# Designing a minibinder for a carboxymuconolactone decarboxylase family protein

The target is a carboxymuconolactone decarboxylase family protein from a Verrucomicrobiota bacterium.

Target sequence: MEQSKVNQLLGPALKSLYDIEGHLRKTTLEPALRELIKLRVSQINGCAYCIIYHRRDALKLGVAERRIHLLNAWREASESEYSERERAALAWAEAVTLISQHHLPDDVYAEAGRVFSEQELVDLNLAVMSINSWNRLSIAFRYEPERD

Starting binder: SRKLTARDKRRLRRMAREIFDNFVGDDDDDDGDDDDDALDAAFEDALDAILEDKDPEEVKAAIRKRLDSEVANFLIWMIDLAEGMRRRNQ

The predicted pose of the binder on its target:
Amino acid sequence: MEQSKVNQLLGPALKSLYDIEGHLRKTTLEPALRELIKLRVSQINGCAYCIIYHRRDALKLGVAERRIHLLNAWREASESEYSERERAALAWAEAVTLISQHHLPDDVYAEAGRVFSEQELVDLNLAVMSINSWNRLSIAFRYEPERD
Amino acid sequence: SRKLTARDKRRLRRMAREIFDNFVGDDDDDDGDDDDDALDAAFEDALDAILEDKDPEEVKAAIRKRLDSEVANFLIWMIDLAEGMRRRNQ
Repeated sequence: MEQSKVNQLLGPALKSLYDIEGHLRKTTLEPALRELIKLRVSQINGCAYCIIYHRRDALKLGVAERRIHLLNAWREASESEYSERERAALAWAEAVTLISQHHLPDDVYAEAGRVFSEQELVDLNLAVMSINSWNRLSIAFRYEPERD
Repeated sequence: SRKLTARDKRRLRRMAREIFDNFVGDDDDDDGDDDDDALDAAFEDALDAILEDKDPEEVKAAIRKRLDSEVANFLIWMIDLAEGMRRRNQ
């Protein structure tokens, strides 16, 4: 089904997803971190539409192309490629995205709690929930990646 | 031809403004004179084009060129929402 038709049928209901995004933009989670999360979650879910979308935004924020390229292997990448904060967020994002496999492992929770405040941890989880919802919408209705 | 009612236009304008203000935020405590005026002008131009029933494909292209992807995406949704409202007014 075409994206324009999905938008018409959902109508005002989509406002809730945009309201969540508006909240996330006001948090203390830095914009580059939020884009890395969106991109990594989109890779895990295989959302081509969202991968192209968020790669573009990450580049506009000054995220180095190398860091975008290595993102699917962030666990193997040098610690100089991803900060302690970024690594904790990526581990959280993967665990929540794949929640039916291992839930949220205690070591992932503990590391995130060490790095993020309670407010930031809840906001991080909301960011992960939000991108998963957008991925599900885009994948289910076969949204095509934008061409340049 | 299909047209938005005055009530539809007021509803769309209020909704679009509310979402846009959330996206740019007022908590950053920036001086507000950097790119905020240019961004607000681009948003208002896009919103006016949506409400004036201009060619949707031309409006979508202009939005994508001038605005970041998240702002562009919600405005493209607004175009589709307006089209839905026009069809109901038939």

All structures and outcomes here are computed rather than measured, so real binding may differ.

## Around the target's Arg25

Problem: Do E18D and E70D together tend to improve or spoil binding?

Solution: They are predicted to do neither, so the start remains the running best. Both shorten an acidic binder side chain. Asp18 keeps the salt bridge to target Lys15, while Asp70 keeps the one to target Arg25 but loses Lys38. The shorter acids appear to reach well enough.

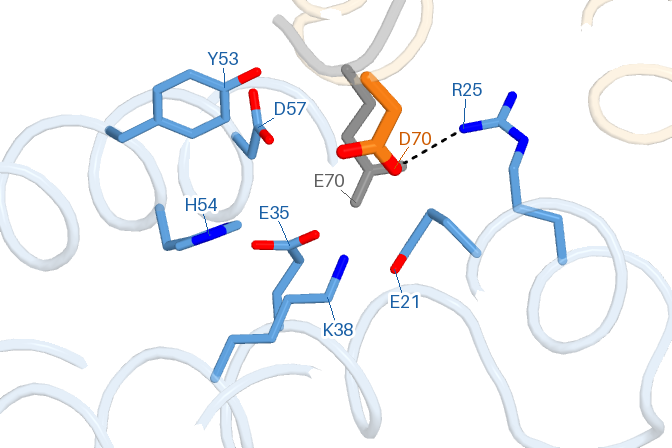
E70D near target Glu21, Arg25 and Lys38, with the old side chain in gray, the new one in orange and target residues in blue. Throughout, dashed lines are the polar contacts of just the one model drawn; the description keeps to bonds found in a majority of the models.

Problem: Do D68Q and E70Y weaken the interaction?

Solution: Yes, the modelled interaction weakens. Binder Asp68, in a loop, and Glu70, in helix 4, both form salt bridges with target Arg25. Gln68 only grazes target Lys60, and Tyr70 rests against Arg25 with no charge to offer. Losing both bridges may be the cost, though neither substitution is tested alone.

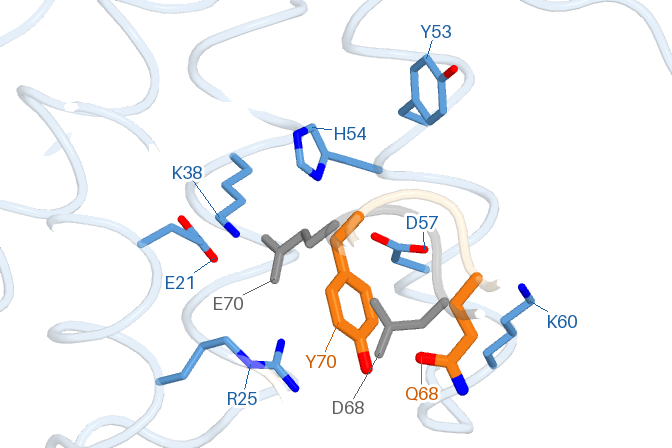
E70Y and D68Q with target Arg25, Lys38 and Lys60.

## Along the target's N-terminal helix

Problem: Is binding impaired by D80E?

Solution: Yes, predicted binding is impaired. In binder helix 4, Asp80 lies against target Ser4 and Asn7 and hydrogen bonds to Asn7. Glu80 touches both but loses the bond. The charge is unchanged, so the extra length probably misplaces the carboxylate.

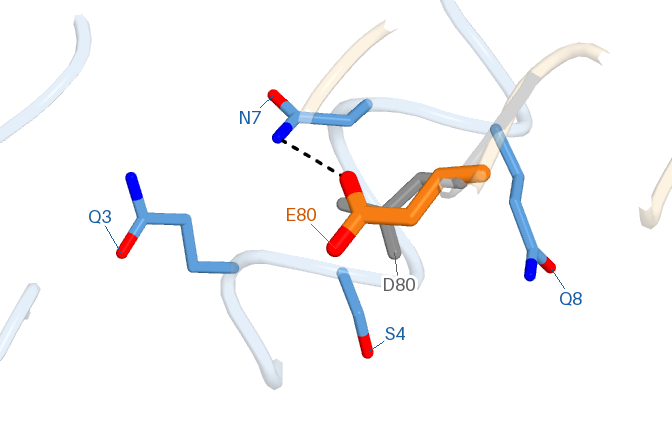
D80E beside target Ser4, Asn7 and Gln8.

Problem: Does F74W tend to help or hurt binding?

Solution: It is expected to hurt. Phe74 and Trp74 both sit against target Tyr18, so the larger ring finds no new partner. Meanwhile, the hydrogen bond from binder Asn22 to target Lys26 gives way to a backbone bond involving binder Asp21, suggesting that the bulk nudges helix 1.

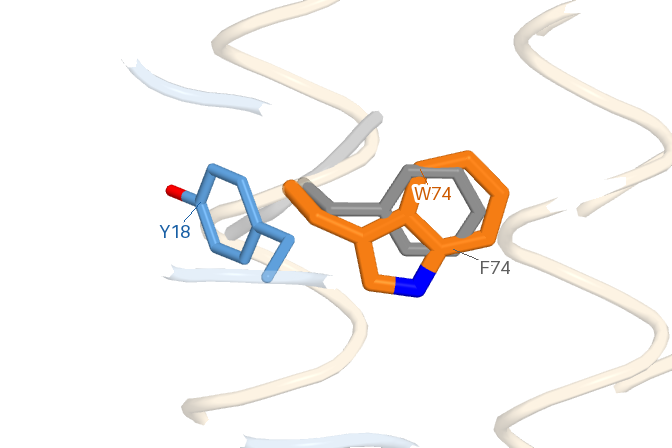
F74W next to target Tyr18.

Problem: Does F23I weaken the interaction?

Solution: Yes, the predicted interaction is far weaker. Phe23, in binder helix 1, covers target Tyr18, Glu21, Gly22 and Arg25, with a backbone hydrogen bond to Arg25. With isoleucine, the binder cannot be placed reliably. Glycine leaves an open patch on a helix, which a flat ring probably covers better than a branched chain.

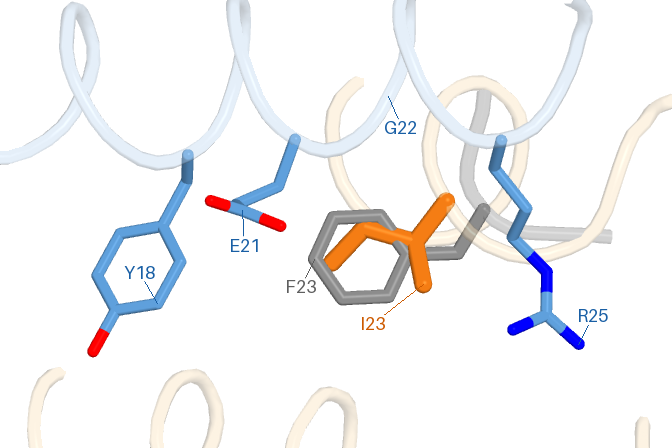
F23I with target Tyr18, Glu21, Gly22 and Arg25.

Problem: Is binding impaired by D21Y and E70W?

Solution: No, predicted binding is preserved, though the running best stays unchanged. Binder position 21 only brushes target Lys26 either way, and Asn22 loses its bond to that lysine. Trp70 gives up the salt bridges but spreads across target Tyr18, Glu21, Arg25, Lys38, His54 and Trp134. Broad contact, and one less acid near Glu21, may compensate.

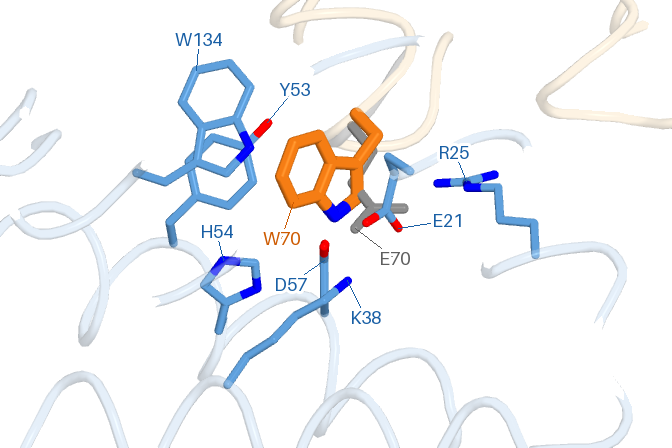
E70W among target Glu21, Arg25, Lys38, His54 and Trp134.

Problem: Do W77L and L81T tend to improve or spoil binding?

Solution: They are predicted to spoil it badly, leaving no dependable binding arrangement. Binder Trp77 lies along the target helix from Asn7 to Tyr18 and hydrogen bonds to the Gly11 backbone, while Leu81 covers Gly11 and Pro12. Leucine cannot make that side-chain bond, and threonine offers less nonpolar surface. Either or both could be responsible.

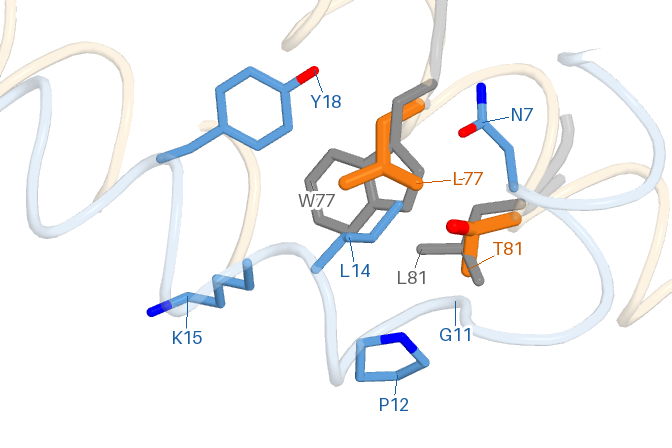
W77L and L81T with target Asn7, Gly11, Pro12, Leu14, Lys15 and Tyr18.

Problem: Does L81E weaken the interaction?

Solution: Yes, the modelled interaction weakens sharply, and the binder's placement becomes uncertain. Target Gly11 and Pro12, which Leu81 covers, have no side chain to pair with a charge. Glutamate would probably have to shed water there for little return.

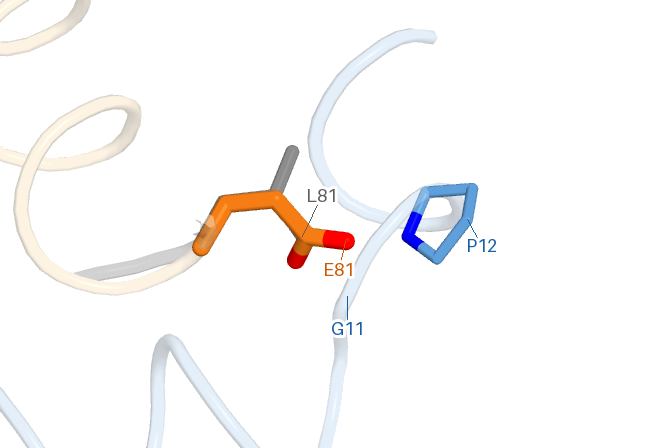
L81E beside target Gly11 and Pro12.

## Binder helix 1 and the loop before helix 4

Problem: Is binding impaired by M15Y, I19D and D68L?

Solution: No, it is predicted to hold about level, and the running best stays. Binder Tyr15 loses methionine's contact with target Lys15, Asp19 loses isoleucine's with Tyr18, and the Glu18 salt bridge disappears. Leu68 trades the Arg25 bridge for contact with target Asp57 and Lys60, while binder Arg88 gains a bond to the target Gln8 backbone. Gains may offset losses.

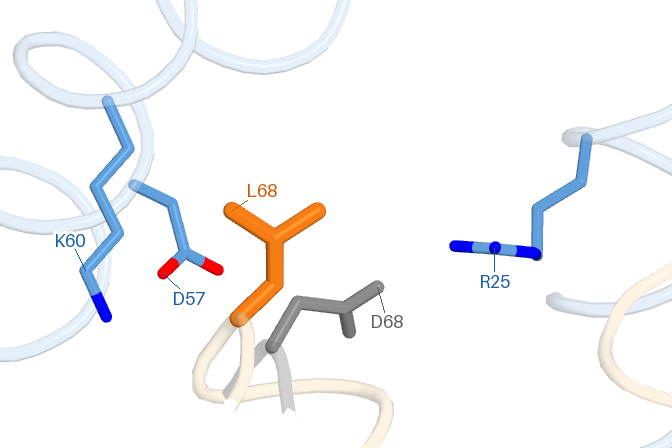
D68L with target Arg25, Asp57 and Lys60.

Problem: Do F23L, L81A and E83W tend to help or hurt binding?

Solution: They are expected to hurt greatly, and no trustworthy complex emerges. The binder loses its ring over target Gly22 and most of its cover for Gly11 and Pro12, while Glu83 only skimmed target Gln8. The blame cannot be divided, but the result agrees with the single substitutions at 23 and 81.

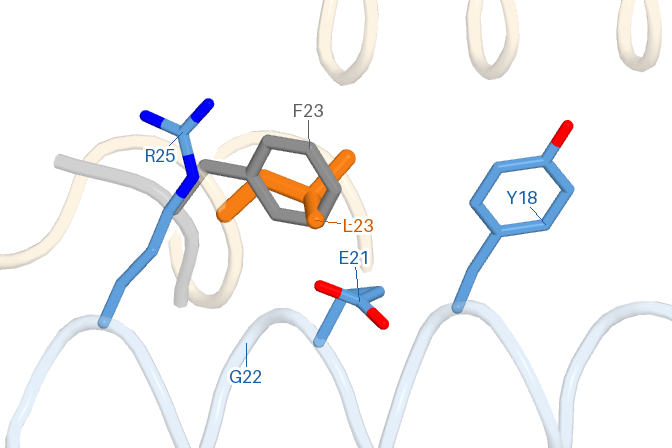
F23L with target Tyr18, Glu21, Gly22 and Arg25.

Problem: Do R64H, L67Y and F74W weaken the interaction?

Solution: Yes, the predicted interaction weakens. In binder helix 3, the shorter, mostly neutral His64 loses arginine's salt bridge to target Glu146. Tyr67 finds no lasting partner, Trp74 still meets Tyr18, and binder Asn73 gains a bond to target Tyr49. F74W is unfavorable alone, so the other two need not be at fault.

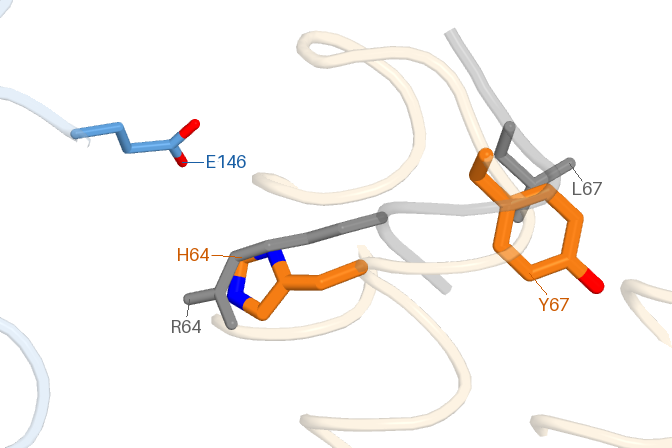
R64H and L67Y with target Glu146.

Problem: Is binding impaired by L67F?

Solution: Not at all; predicted binding is enhanced, and this candidate becomes the running best. Leu67 and Phe67 both only graze target Lys60, so the contacts do not explain the gain. The ring might steady the binder's own loop.

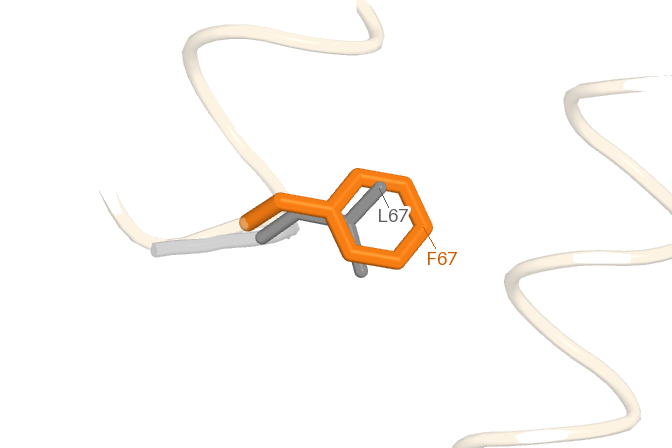
L67F, with no target residue close enough to be drawn.

## Where binder helices 1 and 4 meet the target

Problem: Do D68G, E70D and W77Y tend to improve or spoil binding?

Solution: They are predicted to improve it, and all three join Phe67 in the running best. Gly68 gives up its bridge to target Arg25, while Asp70 keeps its own and settles against that arginine, losing Lys38. Tyr77 retains tryptophan's contacts except Pro12, and hydrogen bonds to the target backbone at Lys15 as well as Gly11.

Elsewhere, binder Asn22 gains contact with target Gly22, while Ser69 and Asn73 lose backbone bonds. A ring tipped with a hydroxyl plausibly suits the exposed backbone, but no substitution can take sole credit.

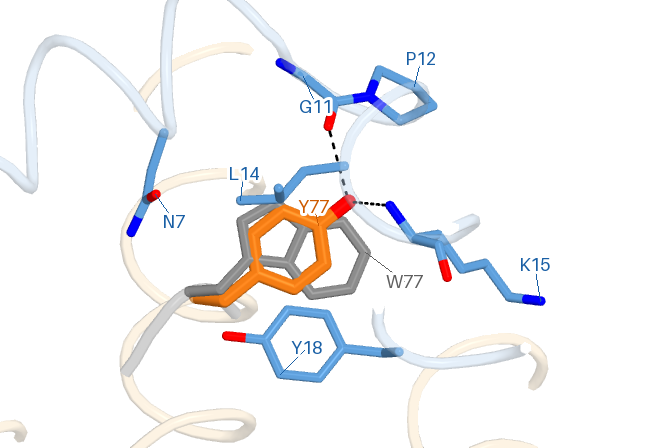
W77Y with target Asn7, Gly11, Pro12, Leu14, Lys15 and Tyr18.

Problem: Do M15L and F74M weaken the interaction?

Solution: Yes, the computed interaction weakens. Binder Leu15 still touches target Lys15, and Met74 still touches target Tyr18. Asp70 sits less closely against target Arg25, but otherwise the contacts say little about why these nonpolar swaps cost anything.

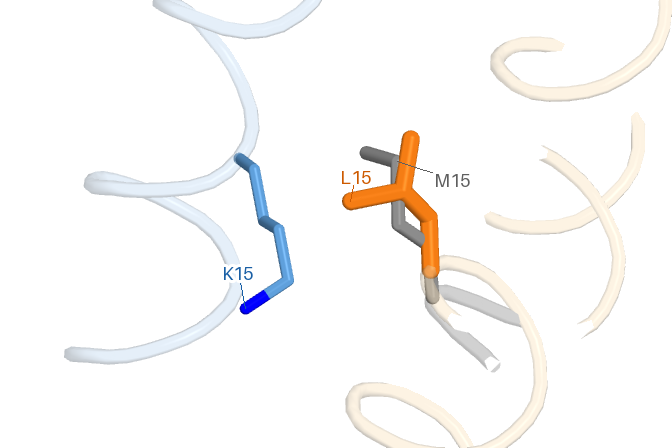
M15L beside target Lys15.

Problem: Is binding impaired by N22S and F74M?

Solution: No, it is predicted to be enhanced, and both enter the running best. The smaller Ser22 stays against target Gly22 but lets go of Lys26, and Met74 keeps the Tyr18 contact. Binder Arg11 now reaches target Pro12, and Asn73 moves its hydrogen bond from target Tyr18 to Tyr53. The helices may settle slightly differently. Since F74M also appears in the previous, weaker candidate, its own contribution is unclear.

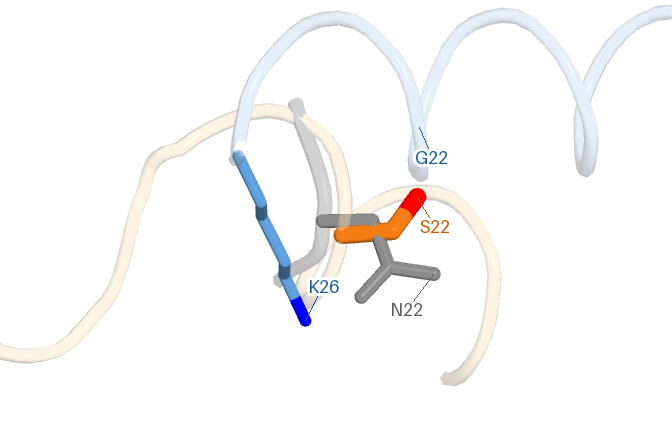
N22S with target Gly22 and Lys26.

Problem: Do G68Q and D80H tend to help or hurt binding?

Solution: They are expected to hurt, so neither is kept. Gln68 merely brushes target Arg25. His80 keeps the Asn7 bond and adds target Gln3 and Gln8, and binder Arg64 bridges to Glu146. Yet binder Arg11, Ser22 and Tyr77 lose contact with target Pro12, Gly22 and Lys15, respectively. Gains at the edges may come at the expense of the central fit.

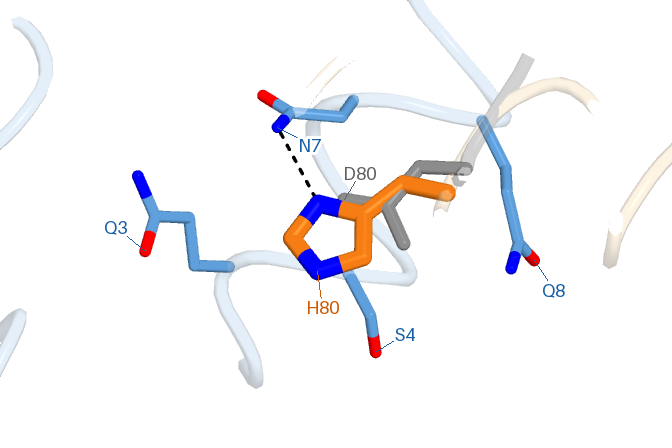
D80H with target Gln3, Ser4, Asn7 and Gln8.

## The whole interface

The best design carries N22S, L67F, D68G, E70D, F74M and W77Y. It is predicted to bind far better than the start, with a confidently modelled interface.

Final binder: SRKLTARDKRRLRRMAREIFDSFVGDDDDDDGDDDDDALDAAFEDALDAILEDKDPEEVKAAIRKRFGSDVANMLIYMIDLAEGMRRRNQ

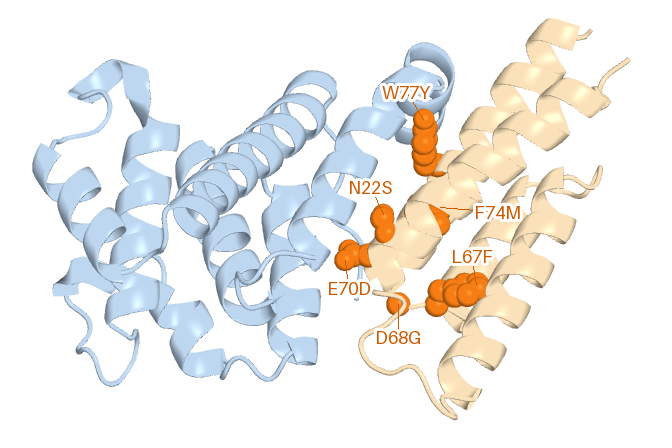
The final complex, with the target in pale blue, the binder in pale orange and side chains that differ from the start as orange spheres.

The predictions favor a binder that covers the target's N-terminal helix, especially around Gly11 and Gly22. That calls for phenylalanine at binder position 23, leucine at 81, and an aromatic that can donate a hydrogen bond at 77, where the best design has tyrosine. Aspartate at 80 suits target Asn7, and methionine or phenylalanine at 74 suits Tyr18.

Around that core, position 70 accepts either an acid paired with target Arg25 or a broadly contacting tryptophan. Phenylalanine is favored at 67, while glycine at 68 and serine at 22 are supported only in combination with other substitutions.

The predictions argue most strongly against branched aliphatic residues at 23 and a charge at 81, and also against glutamate at 80 and tryptophan at 74. Shrinking 77 and 81 together is heavily disfavored, and both candidates with glutamine at 68 fare worse, though neither isolates it.